The target was Mg-protoporphyrin IX methyl transferase from Methanomicrobia.

Target sequence: MAESPIFEIFDGLPRQGPGNNKCTEKAFNLLSSLPAGTKILDIGCGVGMQTIHLAKICNDCHITATDIYQPFLDKLMENAVKEGFDDRITTVCASMDDLPFEAGEFDIIWSEGSIFVIGFEKGLNYWKQFLKDEGYIALTESTWFTDEPSSEVLQFWQDCYPDIKSIPDTEKVIMAVGYDLIDRFKLPASTWYDFYSHLEKRVDEISDNYKGNTDAETILSFNRKEIKIFREHPDEYGYTFFILQKNTNK

Starting minibinder: MDEESEELRRYLRRVLGIDEDDDDPPPFTFAVVPKINYLAKKAFGDRLDDEEIDELVDSFLSLFYGR

Co-folded model of the target and the binder:
Amino acid sequence: MAESPIFEIFDGLPRQGPGNNKCTEKAFNLLSSLPAGTKILDIGCGVGMQTIHLAKICNDCHITATDIYQPFLDKLMENAVKEGFDDRITTVCASMDDLPFEAGEFDIIWSEGSIFVIGFEKGLNYWKQFLKDEGYIALTESTWFTDEPSSEVLQFWQDCYPDIKSIPDTEKVIMAVGYDLIDRFKLPASTWYDFYSHLEKRVDEISDNYKGNTDAETILSFNRKEIKIFREHPDEYGYTFFILQKNTNK
Amino acid sequence: MDEESEELRRYLRRVLGIDEDDDDPPPFTFAVVPKINYLAKKAFGDRLDDEEIDELVDSFLSLFYGR
């Protein structure tokens, strides 16, 4: 199994990326006309803080949470048992590009910070088959918040995720794939600051263990650069929550 | 087969701690996948252009996602 500081720095973090329960709840409250016994598929769920919160705010929902990494799902169920939501959560270990579900099985697909692993357009196209007609998808994606990113920021994202788009350009992809945009909102910078505060502390905690290991030092240095870039340019990019509905005739 | 392409694949396996014969998926998350692109461009940007690196990273990731 993989053993590298690139994974170790996330051990014990409360989240593996930007987000919070308030944003999850805001996105959920933008959905309407949900049937009794609403079925949610949470793709790339990680340890599932959002999964458990969805179960908490929707007492009539059943959530299928999927991730490729079984230890995340084990932790999710451990926490769900502690909070009393395990009877409404099912975990499935699967790749997000090879999902073992029936066509039209779900009312809602949920994906916070994970679609980029297979690509935004590719993910939206592939996942559509698992939604009922007029089903919803709620997801977060990295977006530009400015038309003129600083050259340092632009170069950083070209090295990391060159497919990052403005919100309007992301919406064009959404509509071209066959979804209607219900709403969208930017995640507040505080979700990034909270995540980076924990990440920075973790990077500092393990750095001495890797002194003299050039590859490990490069990984740790990249994390410090990522944190610095956001702190200096918090208005230039971030996550946007998109709330979409599957088109019946498109 | 391009020698630079094989060197990039070996580099990525080394920095991720993945044995040459191991295709079991590691915990690829938001915090990991963009770093893979960055590391590849940092290490090979003088030898391969950005498009070549992007394609090789995509090919590498698909070993684990079955695509």

All structures and effects described here were computed, and none was measured by experiment.

The first candidate was Asp22Val+Tyr38Glu+Lys41Phe. Binding-wise, it was predicted to be impaired. In the starting binder's second helix, Tyr38 had rested against the target's Phe222 and Lys41 had hydrogen-bonded to the backbone of its Gln158, while loop residue Asp22 hardly reached the target. The variant could not be placed reliably. Losing an aromatic contact and a hydrogen-bond donor may have contributed, but the mutations were not separated.

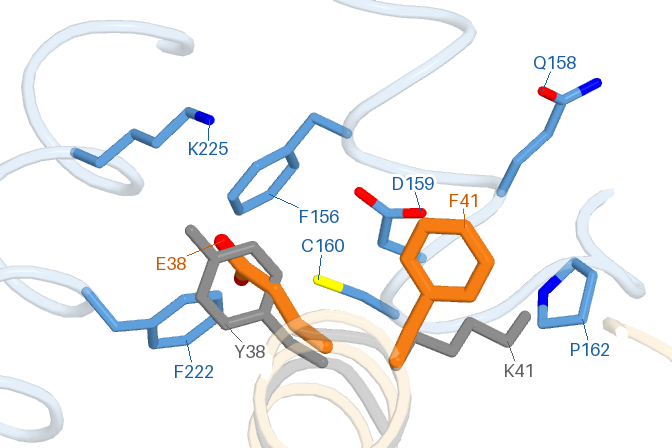
Tyr38Glu and Lys41Phe, overlaid on the earlier pose near the target's Gln158 and Phe222, with old side chains gray, new ones orange and target residues blue. Here and below, any dashes link polar atoms that lie close in one sampled model; the text counts only contacts that most of the models share.

In terms of predicted binding, Gly45Arg was a large improvement over the starting design. Gly45, in the loop after the second helix, had made no lasting contact. Arginine formed a salt bridge with the target's Asp159, and this pairing of opposite charges probably explained the gain. The variant became the incumbent.

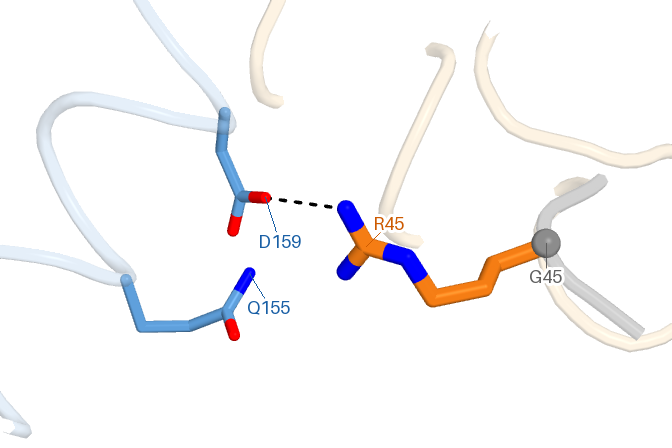
Gly45Arg with the target's Gln155 and Asp159.

Arg14Gln was expected to leave the binder less able to bind. Arg14, in the first helix, had lain against the target's Asp215 and formed a salt bridge with it. Glutamine offered a hydrogen bond instead, apparently a poor substitute for a positive charge. Arg14 stayed.

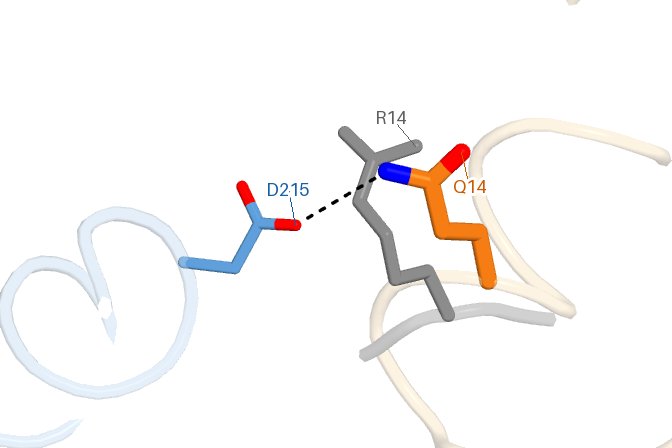
Arg14Gln with the target's Asp215.

Binding-wise, Phe30Val+Leu39Tyr was modelled as impaired. In the second helix, valine kept Phe30's contact with the target's Val117, though with a much smaller side chain. Leu39 had touched the target's Thr218 and Ile219, whereas tyrosine met Ile6, Ile219 and Phe222 and hydrogen-bonded to Asn223. The binder's Lys35 meanwhile lost the target's Ile6 and Ile9. Either the smaller residue or crowding by tyrosine could have been responsible, and neither was kept.

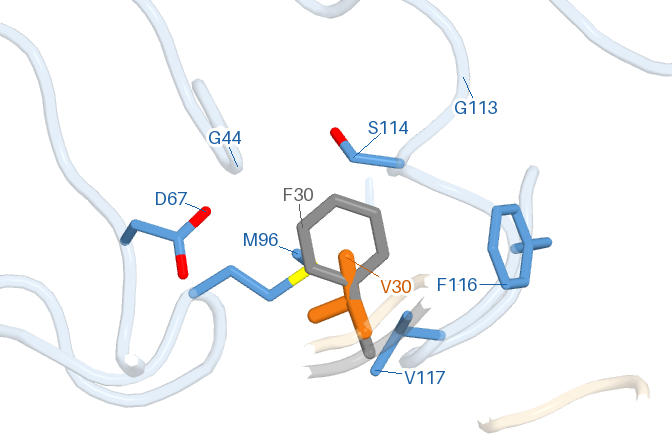
Phe30Val near the target's Phe116 and Val117.

For predicted binding, Val15Leu+Lys35Arg+Tyr65Leu was neither a gain nor a loss. Leu15 preserved valine's backbone hydrogen bond to the target's Ser4 and its contact with Ile219. Arg35, in the second helix, retained lysine's hydrogen bond to the target's Asn223 and salt bridge with Glu226. In the third helix, Leu65 gave up tyrosine's contact with the target's Ile68. The conservative exchanges seemed tolerated together, and the incumbent stood.

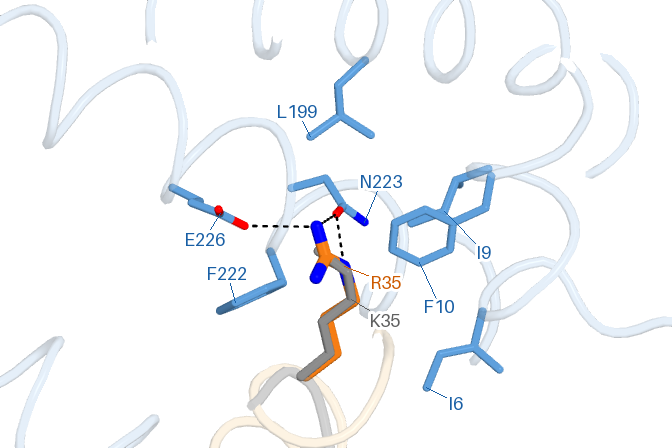
Lys35Arg with the target's Phe222, Asn223 and Glu226.

Leu16Phe+Gly17His+Phe28His was predicted to make the binder less able to bind. Position 16 shifted from the target's Phe7 to Ile6, and His17 reached its Glu3 and Ser4, which glycine had only skirted. Loop residue Phe28 had lain against the target's Phe7, but histidine scarcely did. Poorer cover of that ring and the loss of the binder's Val15 backbone bond to the target's Ser4 were plausible causes. The set was dropped.

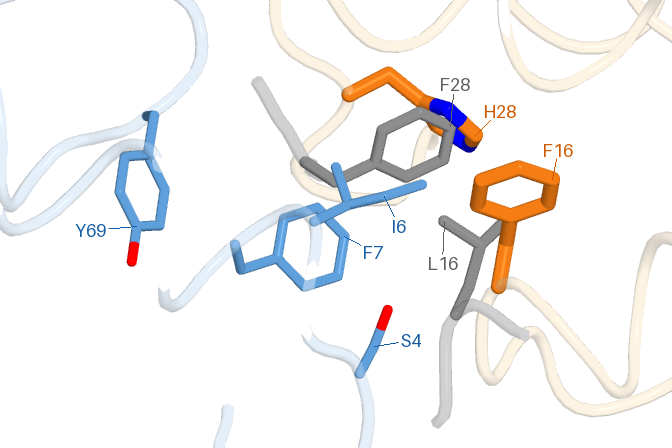
Phe28His and Leu16Phe near the target's Ile6 and Phe7.

Binding-wise, Val32Ile+Pro34Ile was computed to be improved. Ile32 met the same hydrophobic target residues as valine (Ile6, Phe7 and Phe10) with a slightly larger side chain. Pro34 had touched the target's Phe116, whereas Ile34 lay against Cys160. A snugger fit or removal of a proline from the second helix might have helped, though neither mutation was tried alone. Both entered the incumbent.

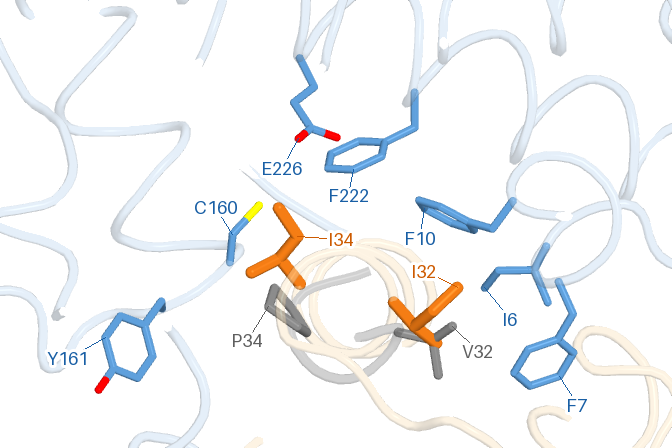
Val32Ile and Pro34Ile with the target's Ile6, Phe7, Phe10 and Cys160.

In terms of predicted binding, Lys35Arg+Tyr38Arg+Leu39Ala was a large step backward. Lys35 had bonded to the target's Asn223 and Glu226, Tyr38 had covered its Phe222, and Leu39 had touched its Ile219. No dependable binding pose emerged for the variant. Since Arg35 had been tolerated in an earlier combination, the loss of hydrophobic surface at positions 38 and 39 was the likelier cause. The incumbent was retained.

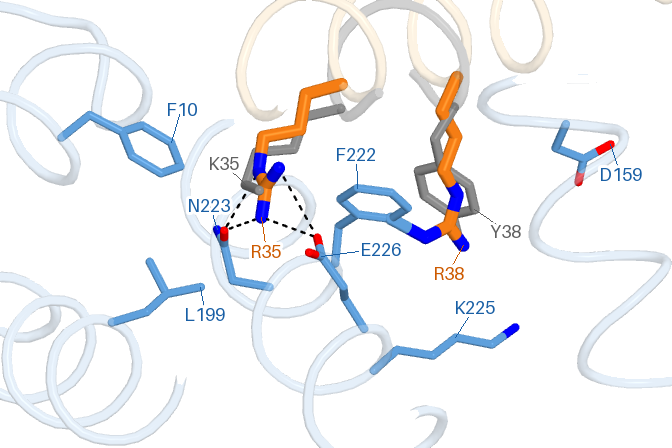
Lys35Arg and Tyr38Arg near the target's Phe222, Asn223 and Glu226.

Val15Ile was expected to leave the binder about as able to bind. Both residues touched the target's Asp215 and made the backbone hydrogen bond to its Ser4, so the extra carbon seemed to add little. Valine stayed.

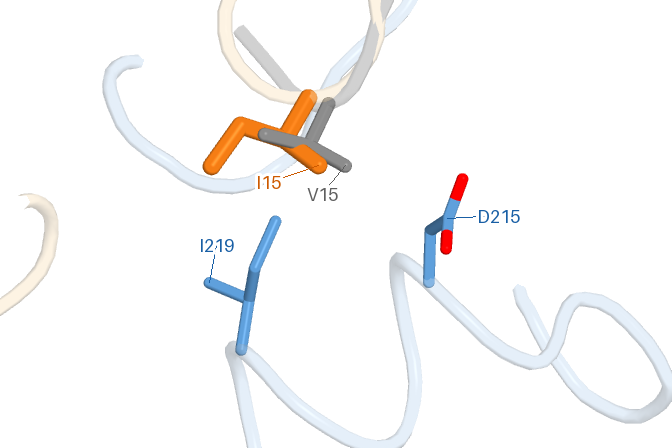
Val15Ile with the target's Asp215 and Ile219.

Binding-wise, Val33Thr was predicted to be essentially unchanged. Threonine resembles valine in shape and sat against the target's Phe116 in the same way, suggesting that this second-helix site could accept a hydroxyl group. It was not adopted.

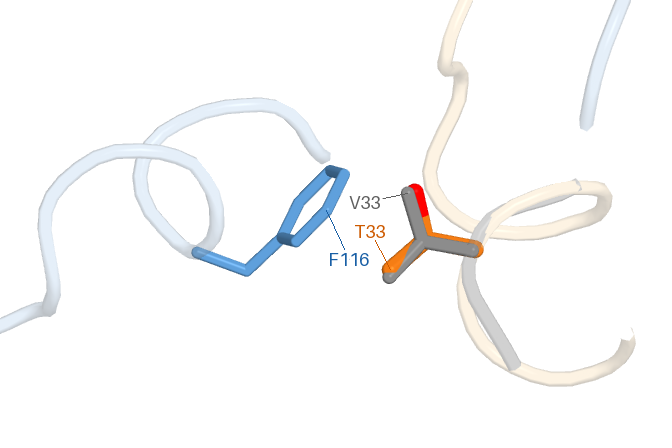
Val33Thr with the target's Phe116.

In terms of modelled binding, Phe30Trp was a major step backward. Phe30 had nestled among the target's Phe116, Trp157, Tyr161 and Tyr239. Tryptophan kept the first three but exchanged Tyr239 for Ser142. That modest change did not fully explain so large a drop, although the bigger ring may have fitted the aromatic pocket badly. Phe30 remained.

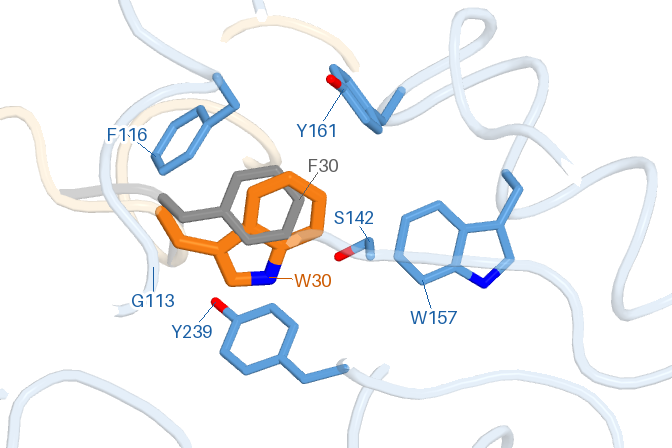
Phe30Trp among the target's Phe116, Ser142, Trp157, Tyr161 and Tyr239.

Ile34Trp+Asp54Gln was predicted to leave the binder less able to bind. Trp34 kept isoleucine's contact with the target's Cys160 and also reached Trp157 and Glu226, but the binder's Phe30 lost the target's Tyr161. Position 54, in the third helix, only grazed the target's Pro162 in either form. The bulky tryptophan may have disturbed the neighbouring pocket, and the pair was discarded.

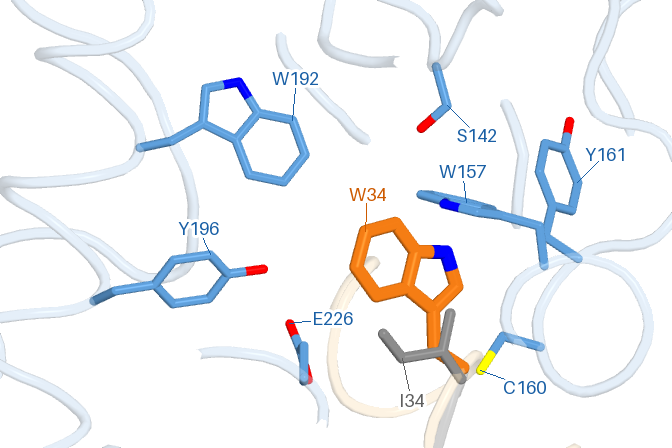
Ile34Trp with the target's Trp157, Cys160 and Glu226.

Binding-wise, Lys35Leu was computed to be about the same. Leucine gave up lysine's hydrogen bond to the target's Asn223 and salt bridge with Glu226, and lay against its Ile219 and Phe222. Hydrophobic contact apparently could stand in for the polar bonds here. The incumbent kept lysine.

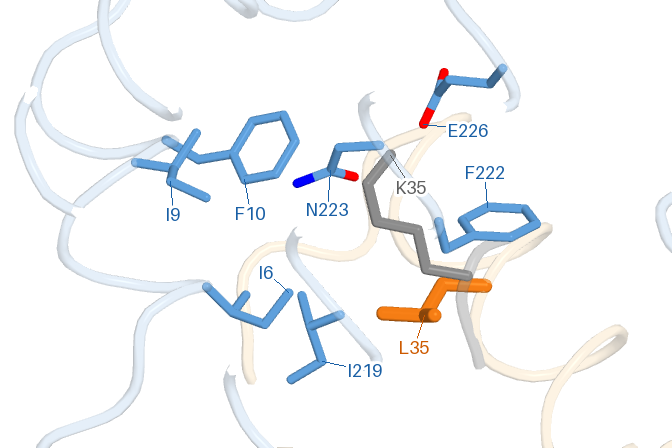
Lys35Leu with the target's Ile219, Phe222, Asn223 and Glu226.

In terms of predicted binding, Val15Ile+Pro26Gln+Ala31Ser was an improvement over the incumbent. Ile15 reproduced valine's contacts, loop residue Gln26 largely gave up proline's contact with the target's Phe7, and Ser31 touched its Phe10 as alanine had. These contacts did not explain the gain. Val15Ile alone had been neutral, which pointed to the other mutations or to the combination. All three were carried forward.

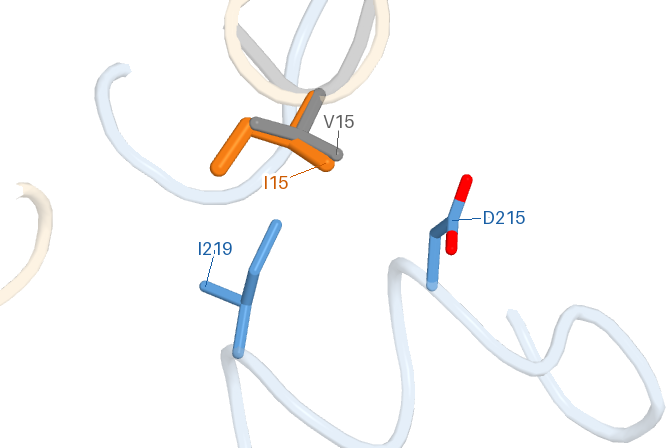
Val15Ile beside the target's Asp215 and Ile219.

Asp54Asn+Tyr65Phe was expected to leave the binder just as able to bind. Position 54 remained at the fringe of the target's Pro162, and Phe65 rested on its Val117 as tyrosine had. Neither the charge nor the hydroxyl seemed important, and the incumbent stood.

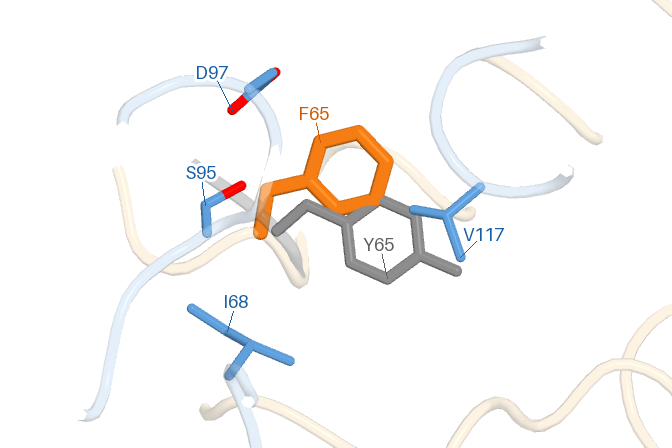
Tyr65Phe near the target's Ile68 and Val117.

Binding-wise, Ile15Leu+Gly17Val+Gln26Phe was predicted to be impaired. Position 15 moved from the target's Asp215 to Ile219 while keeping its backbone bond. Val17 and Phe26 pressed against the target's Ser4 and Phe7, respectively, which their predecessors had only brushed. However, the binder's Leu16 and Phe28 both lost the target's Phe7, so the added bulk may have displaced useful contacts. The mutations were not kept.

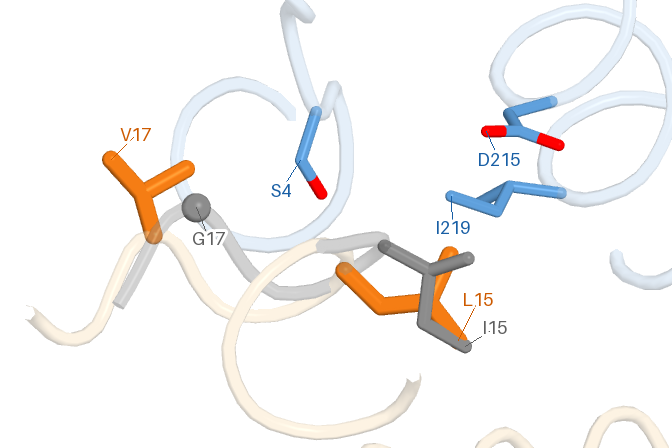
Ile15Leu and Gly17Val with the target's Ser4, Asp215 and Ile219.

The best design overall carried Val15Ile+Pro26Gln+Ala31Ser+Val32Ile+Pro34Ile+Gly45Arg. It had a confidently modelled interface and was predicted to bind far better than the start.

Final sequence: MDEESEELRRYLRRILGIDEDDDDPQPFTFSIVIKINYLAKKAFRDRLDDEEIDELVDSFLSLFYGR

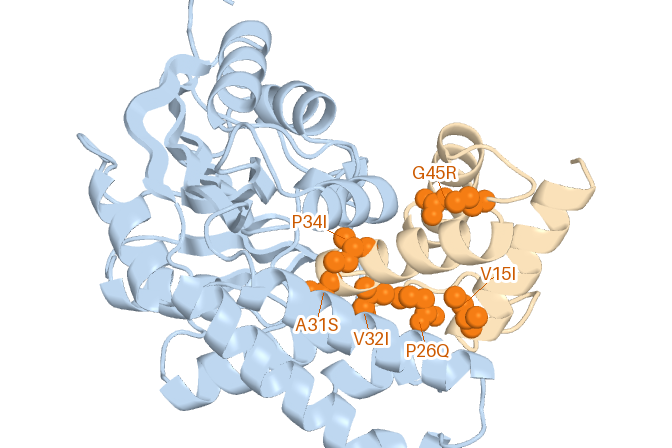
The final complex, with the target pale blue, the binder pale orange and side chains that differ from the start as orange spheres.

The predictions favored positive charges at binder positions 14 and 45, facing the target's Asp215 and Asp159, and phenylalanine at 30, in the pocket formed by the target's Phe116, Trp157, Tyr161 and Tyr239. The better designs also covered the target's Ile6, Phe7 and Phe10 with Leu16, Phe28 and Ile32, and set Ile34 against its Cys160 and Tyr38 against its Phe222, although these preferences came from combined mutations. Position 35 accepted a long basic residue or leucine, and positions 15, 33, 54 and 65 tolerated conservative exchanges.

The clearest things to avoid were tryptophan at 30 and loss of the charge at 14. Combinations that put tryptophan at 34, a charged residue at 38 or a larger residue in place of Gly17 were also disfavored, even where the new side chain made additional contacts.